The target is a RelE/ParE family toxin from a bacterial type II toxin-antitoxin system.

Target sequence: MKLVIVPPALAELQDAADHYALQGGIKLGADFVAEFERVANLLLTIPQLGSPAHGARRYFMSKFPYCVIYQVIPDEVRILAVAHQRRRPGYWRGRNTKI

Starting antibody Fv (heavy chain H:, light chain L:, each numbered sequentially; target residues take no prefix): VH: DVQLQESGPSLVKPSQTLSLTCSVTGDSSTINWWSWIRKFPGNRLEYMGFVLSSGTTLYNPSLKSRISITRDTSKNQYYLDLNSVTTEDTATYYCANWLLPYWGQGTLVTVSA VL: DIVLTQSPATLSVTPGNSVSLSCRASQSIGKRLHWYQQKSHESPRLLIKYATTRFSGIPSRFSGSGSGTDFTLSINSVETEDFGMYFCQQFNSDYATFGGGTKLEIK

Predicted structure:
């Protein structure tokens, strides 16, 4: 099982990490990245853990107001968004990869 | 599969500006958080500064505004400028990405008259 | 300032024996500590992140433990390629700082 982060989701991850680093220094930025990594590894182990959301699955991060939007395909967990909870639900529709 | 390489002069005179380049090649799927670290002749490591994905910098306060870290995203290059150097700035200089298991190979810079 | 004190400064060991390297922080840093190895003429490489998590590809003979102020890097059955410098790094402040290092050398 491999992890793939689509380019728009990687940009969201980078922007969120930057936000926390500016807010609370390298400590808080690093904590955000570590929490994302924890969630990503959890989803690789238990891909069905998140709940259905607009044609994909959603899992909330426990320490930050973000959720991870992802799709499970054969041998892959695909991260479609790293979304702040205030974003419109489903704004990431269209990031699903066909074949 | 990101690769890092430092480049720049190996000898700098006191009072001049030390300028180094970090060139990044390979897959850029990592978070763009880049740092400069130096190792003094006594094996002491010093974290110099950190540039965020936005280009905003976080500097070690001990470097007292002598330091500037900049980038050129079109060239995928990151730069270190250290002003008004003294012999105490002689060190091996490394660039690194936050998520990488290894740093660049390092470049020795000697500050000598 | 968060000061990291590594001890001992030098540790002599016969290959095959096990060792423990100490890193102490001047104040609590939780688990915000990484361990690096630097062999002669090489760049530092990450061994252990967040005090206890072995980085991908690092041999299982390396392990990290501790939280708060007292941290340990353990090497079970030291191999000849393990000799070199070991550094701890904290990031519980606005910037990172490093310990003074432990030199692991052949006895």

Every structure and outcome here is a model's prediction, and none is a laboratory measurement.

## Round 1: L:F91

Problem: What does L:F91→Q, in CDR-L3, do to the starting design, our first reference?

Solution: By the model, the antibody is about as likely to bind as before. The phenylalanine rests against A30 in a target helix, whereas the polar glutamine only grazes K27. L:Y50 also loses its hydrogen bond to the A30 backbone. Neither contact seems essential at this stage, and the reference stays.

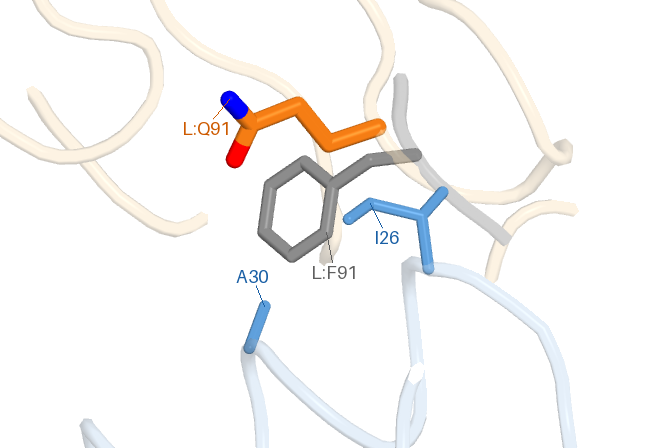
L:F91→Q near target I26 and A30, with the old side chain gray, the new one orange and target residues blue. The close-ups each come from a single predicted structure, whose polar contacts are dashed; the description keeps to bonds found in a majority of the models.

## Round 2: H:S54

Problem: How does H:S54→N, in CDR-H2, fare?

Solution: The model finds this design more likely to bind. Both residues hydrogen-bond to D18 through their backbone, but the larger asparagine also lies against it. That closer fit probably explains the gain. This becomes the reference.

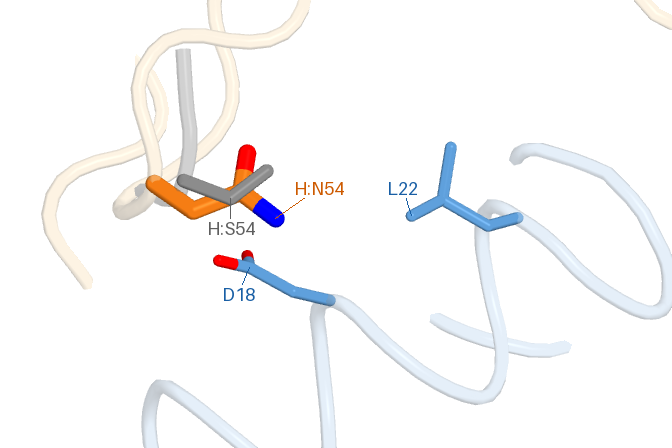
H:S54→N with target D18 and L22.

## Round 3: H:L58 and H:L100

Problem: What follows from H:L58→Y + H:L100→A, in CDR-H2 and CDR-H3?

Solution: Predicted binding becomes more likely, and both changes are kept. Leucine at H:58 only brushes I26, while tyrosine sets a broad ring against that nonpolar side chain. H:100 makes no lasting target contact with either residue. Elsewhere, H:L99 settles against A30, and L:D94 meets I26 and hydrogen-bonds to its backbone. Better burial of I26 is a plausible cause, though the alanine could help indirectly.

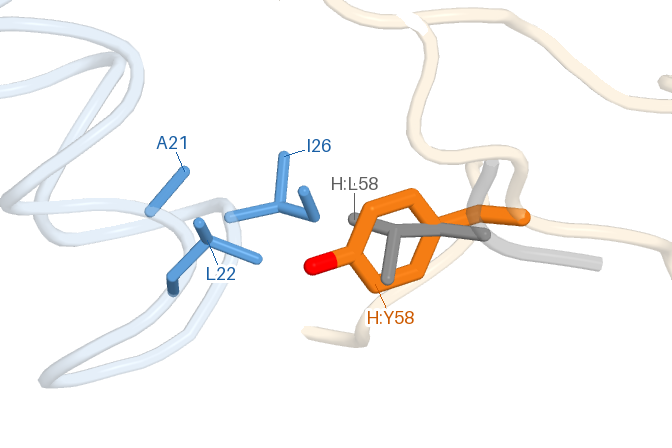
H:L58→Y with target A21, L22 and I26.

## Round 4: H:W98 and L:R32

Problem: What is the effect of H:W98→Y + L:R32→H, in CDR-H3 and CDR-L1?

Solution: The pair is more likely to bind, by the model, and gives the new reference. Tyrosine keeps the tryptophan's contact with I26 but gives up A30. Histidine stays against K27 and replaces arginine's salt bridge to D31 with a hydrogen bond, while L:N92 gains a hydrogen bond to K27. A mostly neutral histidine may sit more comfortably than arginine beside the positive K27, but the two changes cannot be credited separately.

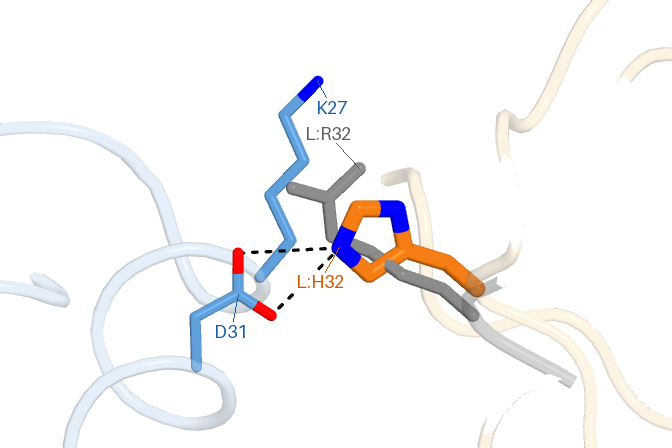
L:R32→H with target K27 and D31.

## Round 5: L:H32 and L:N92

Problem: Where does L:H32→G + L:N92→Y leave the design?

Solution: It is far less likely to bind in the model's view, so the reference stands. Glycine has no side chain to take over histidine's contacts with K27 and D31. The tyrosine leans on K27 and hydrogen-bonds to D31, but asparagine's bond to K27 is gone. L:Y50 also loses its hydrogen bonds to A30 and D31. One new bond apparently cannot replace this polar network.

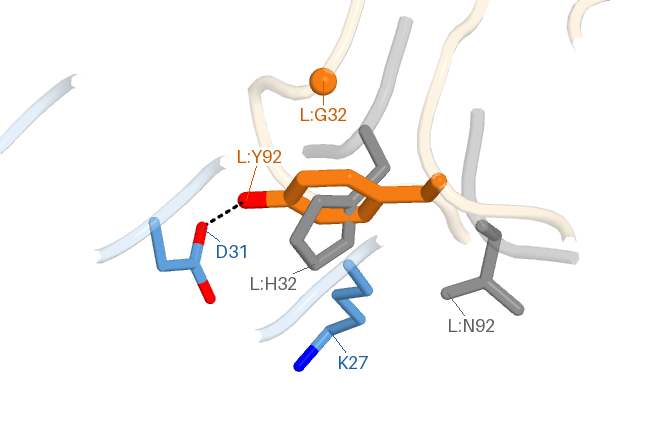
L:H32→G + L:N92→Y with target K27 and D31.

## Round 6: L:H32 and L:N92

Problem: How does L:H32→Y + L:N92→Q compare with the reference?

Solution: The model rates it less likely to bind, and it is set aside. Tyrosine preserves histidine's contacts and adds packing against D31. Glutamine, one carbon longer than asparagine, touches K27 without hydrogen-bonding to it. The missing bond may be the cost, although the bulkier ring could also contribute.

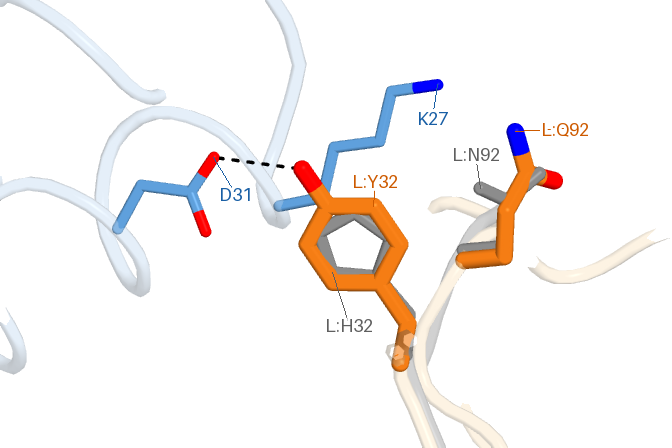
L:H32→Y + L:N92→Q with target K27 and D31.

## Round 7: L:N92 and L:D94

Problem: What happens with L:N92→T + L:D94→E, both in CDR-L3?

Solution: The computed chance of binding falls, and neither change is kept. Threonine lies against K27 but does not form asparagine's hydrogen bond. Glutamate has aspartate's charge, yet loses the bond to the I26 backbone and hardly reaches that residue. L:H32 gains contact with D31, without making up the difference. Side-chain length and shape seem to matter here, beyond polarity alone.

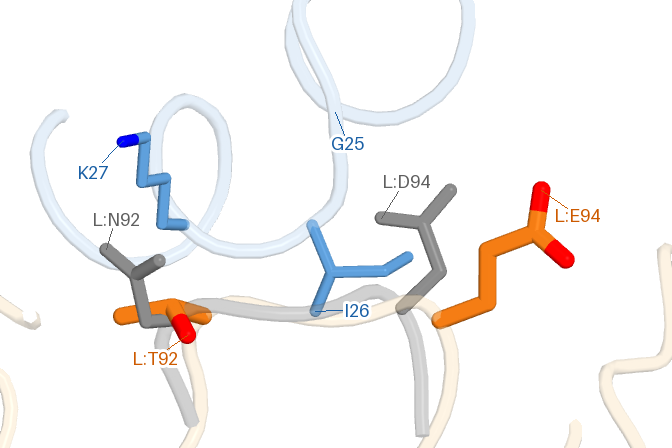
L:N92→T + L:D94→E with target G25, I26 and K27.

## Round 8: H:N32

Problem: What does H:N32→Q do in CDR-H1?

Solution: The predicted likelihood of binding is about the same, so the reference is unchanged. Glutamine keeps the packing against Q14 and the hydrogen bond made by its own backbone, but loses the side-chain bond. H:L52 also slips off L22. Both lost contacts appear dispensable here.

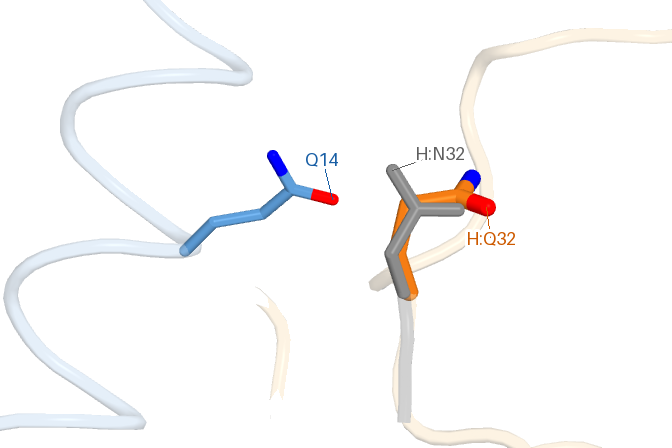
H:N32→Q with target Q14.

## Round 9: H:S29 and H:Y58

Problem: How does the design respond to H:S29→N + H:Y58→L, in CDR-H1 and CDR-H2?

Solution: It becomes less likely to bind, by the model, and the pair is dropped. Serine only skims I5 and L10, whereas asparagine hydrogen-bonds to the backbone of target residue L3. Meanwhile, H:N32 loses its hydrogen bonds and packing with Q14. Leucine at H:58 still meets I26, though without a ring. Either the loosened hold on Q14 or the smaller side chain could be responsible.

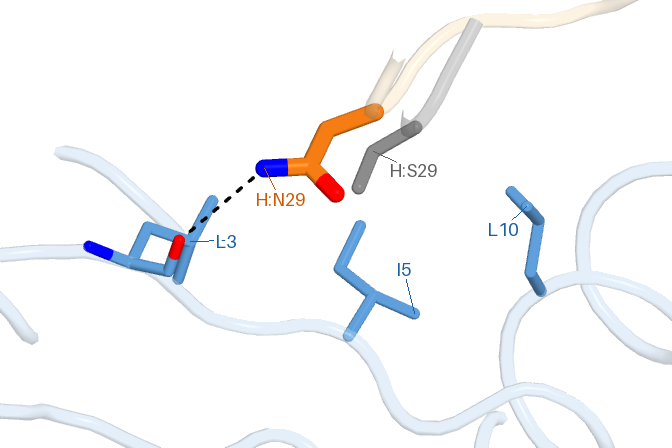
H:S29→N with target L3, I5 and L10.

## Round 10: H:S53

Problem: What comes of H:S53→N, in CDR-H2?

Solution: Binding is predicted to be less likely, so serine stays. Asparagine retains serine's contact with Q14 and its backbone's bond to D18, and adds packing and a side-chain bond to D18. The H:T30 backbone gains a bond to Q14, but H:N32 lets go of that residue. The larger side chain seems to win local contacts at the expense of the neighboring loop.

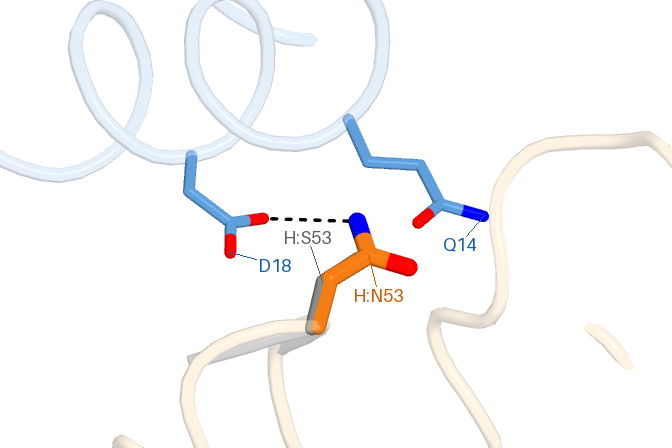
H:S53→N with target Q14 and D18.

## Round 11: H:L99 and L:F91

Problem: What does the model make of H:L99→T + L:F91→L, in CDR-H3 and CDR-L3?

Solution: This variant is judged far less likely to bind and is discarded. H:L99 covers the nonpolar A30 and V33, while the shorter, more polar threonine only grazes V33. Leucine at L:91 also leaves A30, just brushing K27. L:H32 gains contact with D31, but L:Y50 loses its bonds to D31, and L:N92 its bond to K27. Uncovering A30 from both sides may unsettle the surrounding polar contacts.

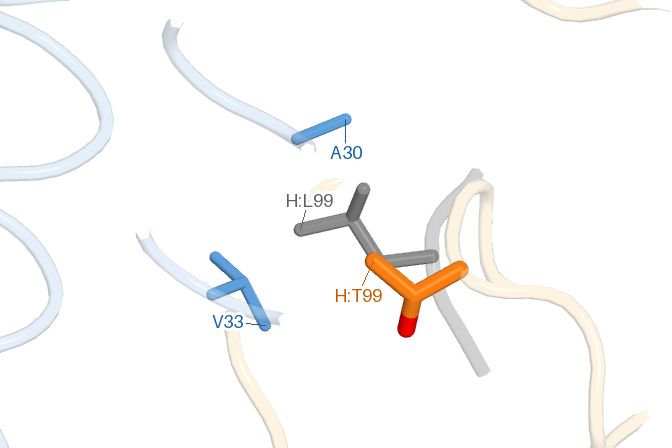
H:L99→T with target A30 and V33.

## Round 12: H:Y58 and L:H32

Problem: What if H:Y58→L + L:H32→R restores the starting residues at these positions?

Solution: By the model, the result is less likely to bind, and the reference holds. Leucine still touches I26. Arginine stays against K27 and regains its salt bridge with D31, but the bonds from L:Y50 to D31 and from L:N92 to K27 disappear. The salt bridge may be a poor trade for these, though H:Y58→L also features in the decline of round 9.

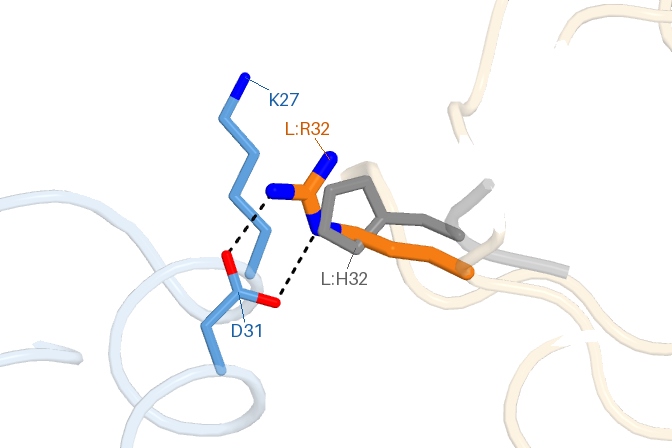
L:H32→R with target K27 and D31.

## Round 13: H:Y58 and H:Y98

Problem: What is the outcome of H:Y58→S + H:Y98→I?

Solution: The modelled chance of binding drops sharply, and both tyrosines stay. Serine no longer holds I26, although isoleucine still contacts it. H:W33 now meets I26 and L:H32 meets D31, but hydrogen bonds vanish from the H:N32 backbone to Q14, from L:N92 to K27 and from L:D94 to the I26 backbone. Such scattered losses suggest that the rings around I26 help seat the whole antibody.

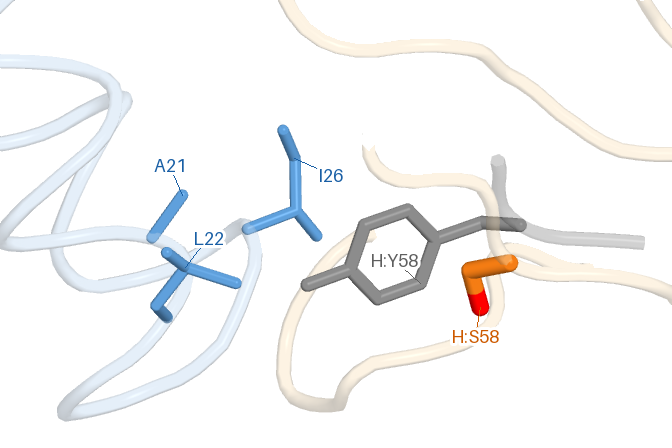
H:Y58→S with target A21, L22 and I26.

## Round 14: H:S53

Problem: How does H:S53→Q perform?

Solution: The model considers it less likely to bind, so it is not adopted. Glutamine keeps serine's contacts and adds a hydrogen bond to Q14, yet H:N32 loses its own bonds and packing there. Asparagine has the same side effect in round 10, which suggests that H:53 needs to stay small.

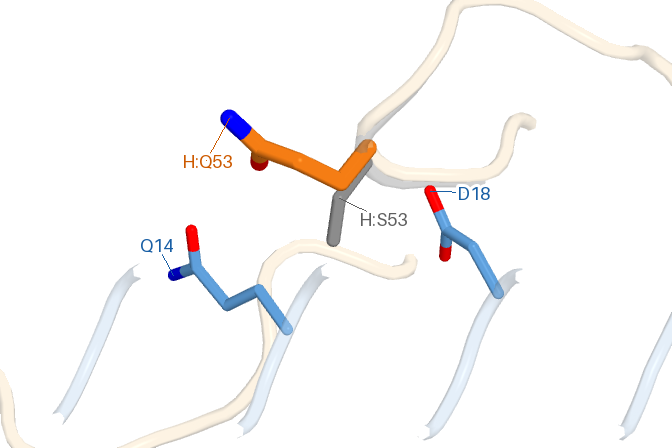
H:S53→Q with target Q14 and D18.

## Round 15: L:I29 and L:F91

Problem: What results from L:I29→V + L:F91→L, in CDR-L1 and CDR-L3?

Solution: The design is much less likely to bind, by the model, and is not carried forward. Neither residue at L:29 makes lasting contact with the target, and leucine at L:91 only skims A30. L:N92 gains packing against K27, but L:H32 loses it, and L:Y50 loses its bonds to the A30 and D31 backbone. L:F91→L appears in two steep declines, though never alone. Since glutamine is tolerated there in round 1, losing the ring's contact with A30 does not by itself explain them.

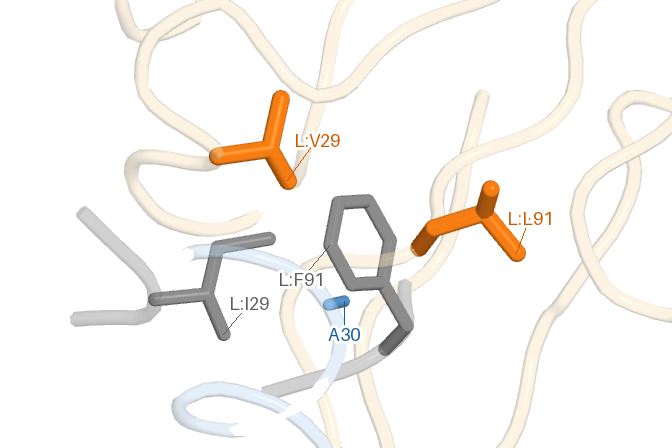
L:I29→V + L:F91→L with target A30.

## The best design

The reference from round 4 is the best overall, carrying H:S54→N + H:L58→Y + H:W98→Y + H:L100→A + L:R32→H. The model finds it far more likely to bind than the starting antibody and is confident in its interface.

Final sequence: VH: DVQLQESGPSLVKPSQTLSLTCSVTGDSSTINWWSWIRKFPGNRLEYMGFVLSNGTTYYNPSLKSRISITRDTSKNQYYLDLNSVTTEDTATYYCANYLAPYWGQGTLVTVSA VL: DIVLTQSPATLSVTPGNSVSLSCRASQSIGKHLHWYQQKSHESPRLLIKYATTRFSGIPSRFSGSGSGTDFTLSINSVETEDFGMYFCQQFNSDYATFGGGTKLEIK

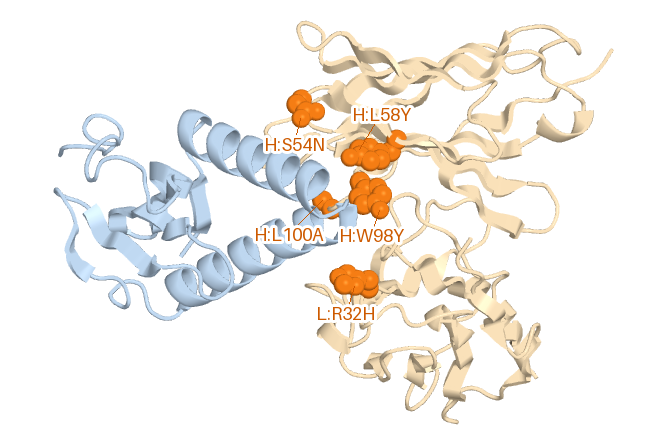
The whole final complex, with the target pale blue, the antibody pale orange and side chains that differ from the start as orange spheres.

## What this target wants

The predictions favor nonpolar cover for the target's hydrophobic helical surface. I26 takes the aromatic rings of H:F50, H:Y58 and H:Y98, while H:L99 covers A30 and V33 with L:F91 beside A30. H:I31, H:W33 and H:L52 also contact this surface, but are never varied.

At Q14 and D18, the model prefers a small serine at H:53, asparagine at H:54, and either asparagine or glutamine at H:32. Around K27, D31 and the I26 backbone, it favors the compact hydrogen-bonding set of L:H32, L:N92 and L:D94, supported by L:Y50. L:K49 adds a salt bridge to E37 whose value is untested.

The predictions argue against larger amides at H:53. With less certainty, because these changes come in pairs, they also disfavor shrinking H:58 or H:99, placing leucine at L:91, and replacing L:H32, L:N92 or L:D94. Above all, they favor changes that add contact while preserving the neighbors' hydrogen bonds.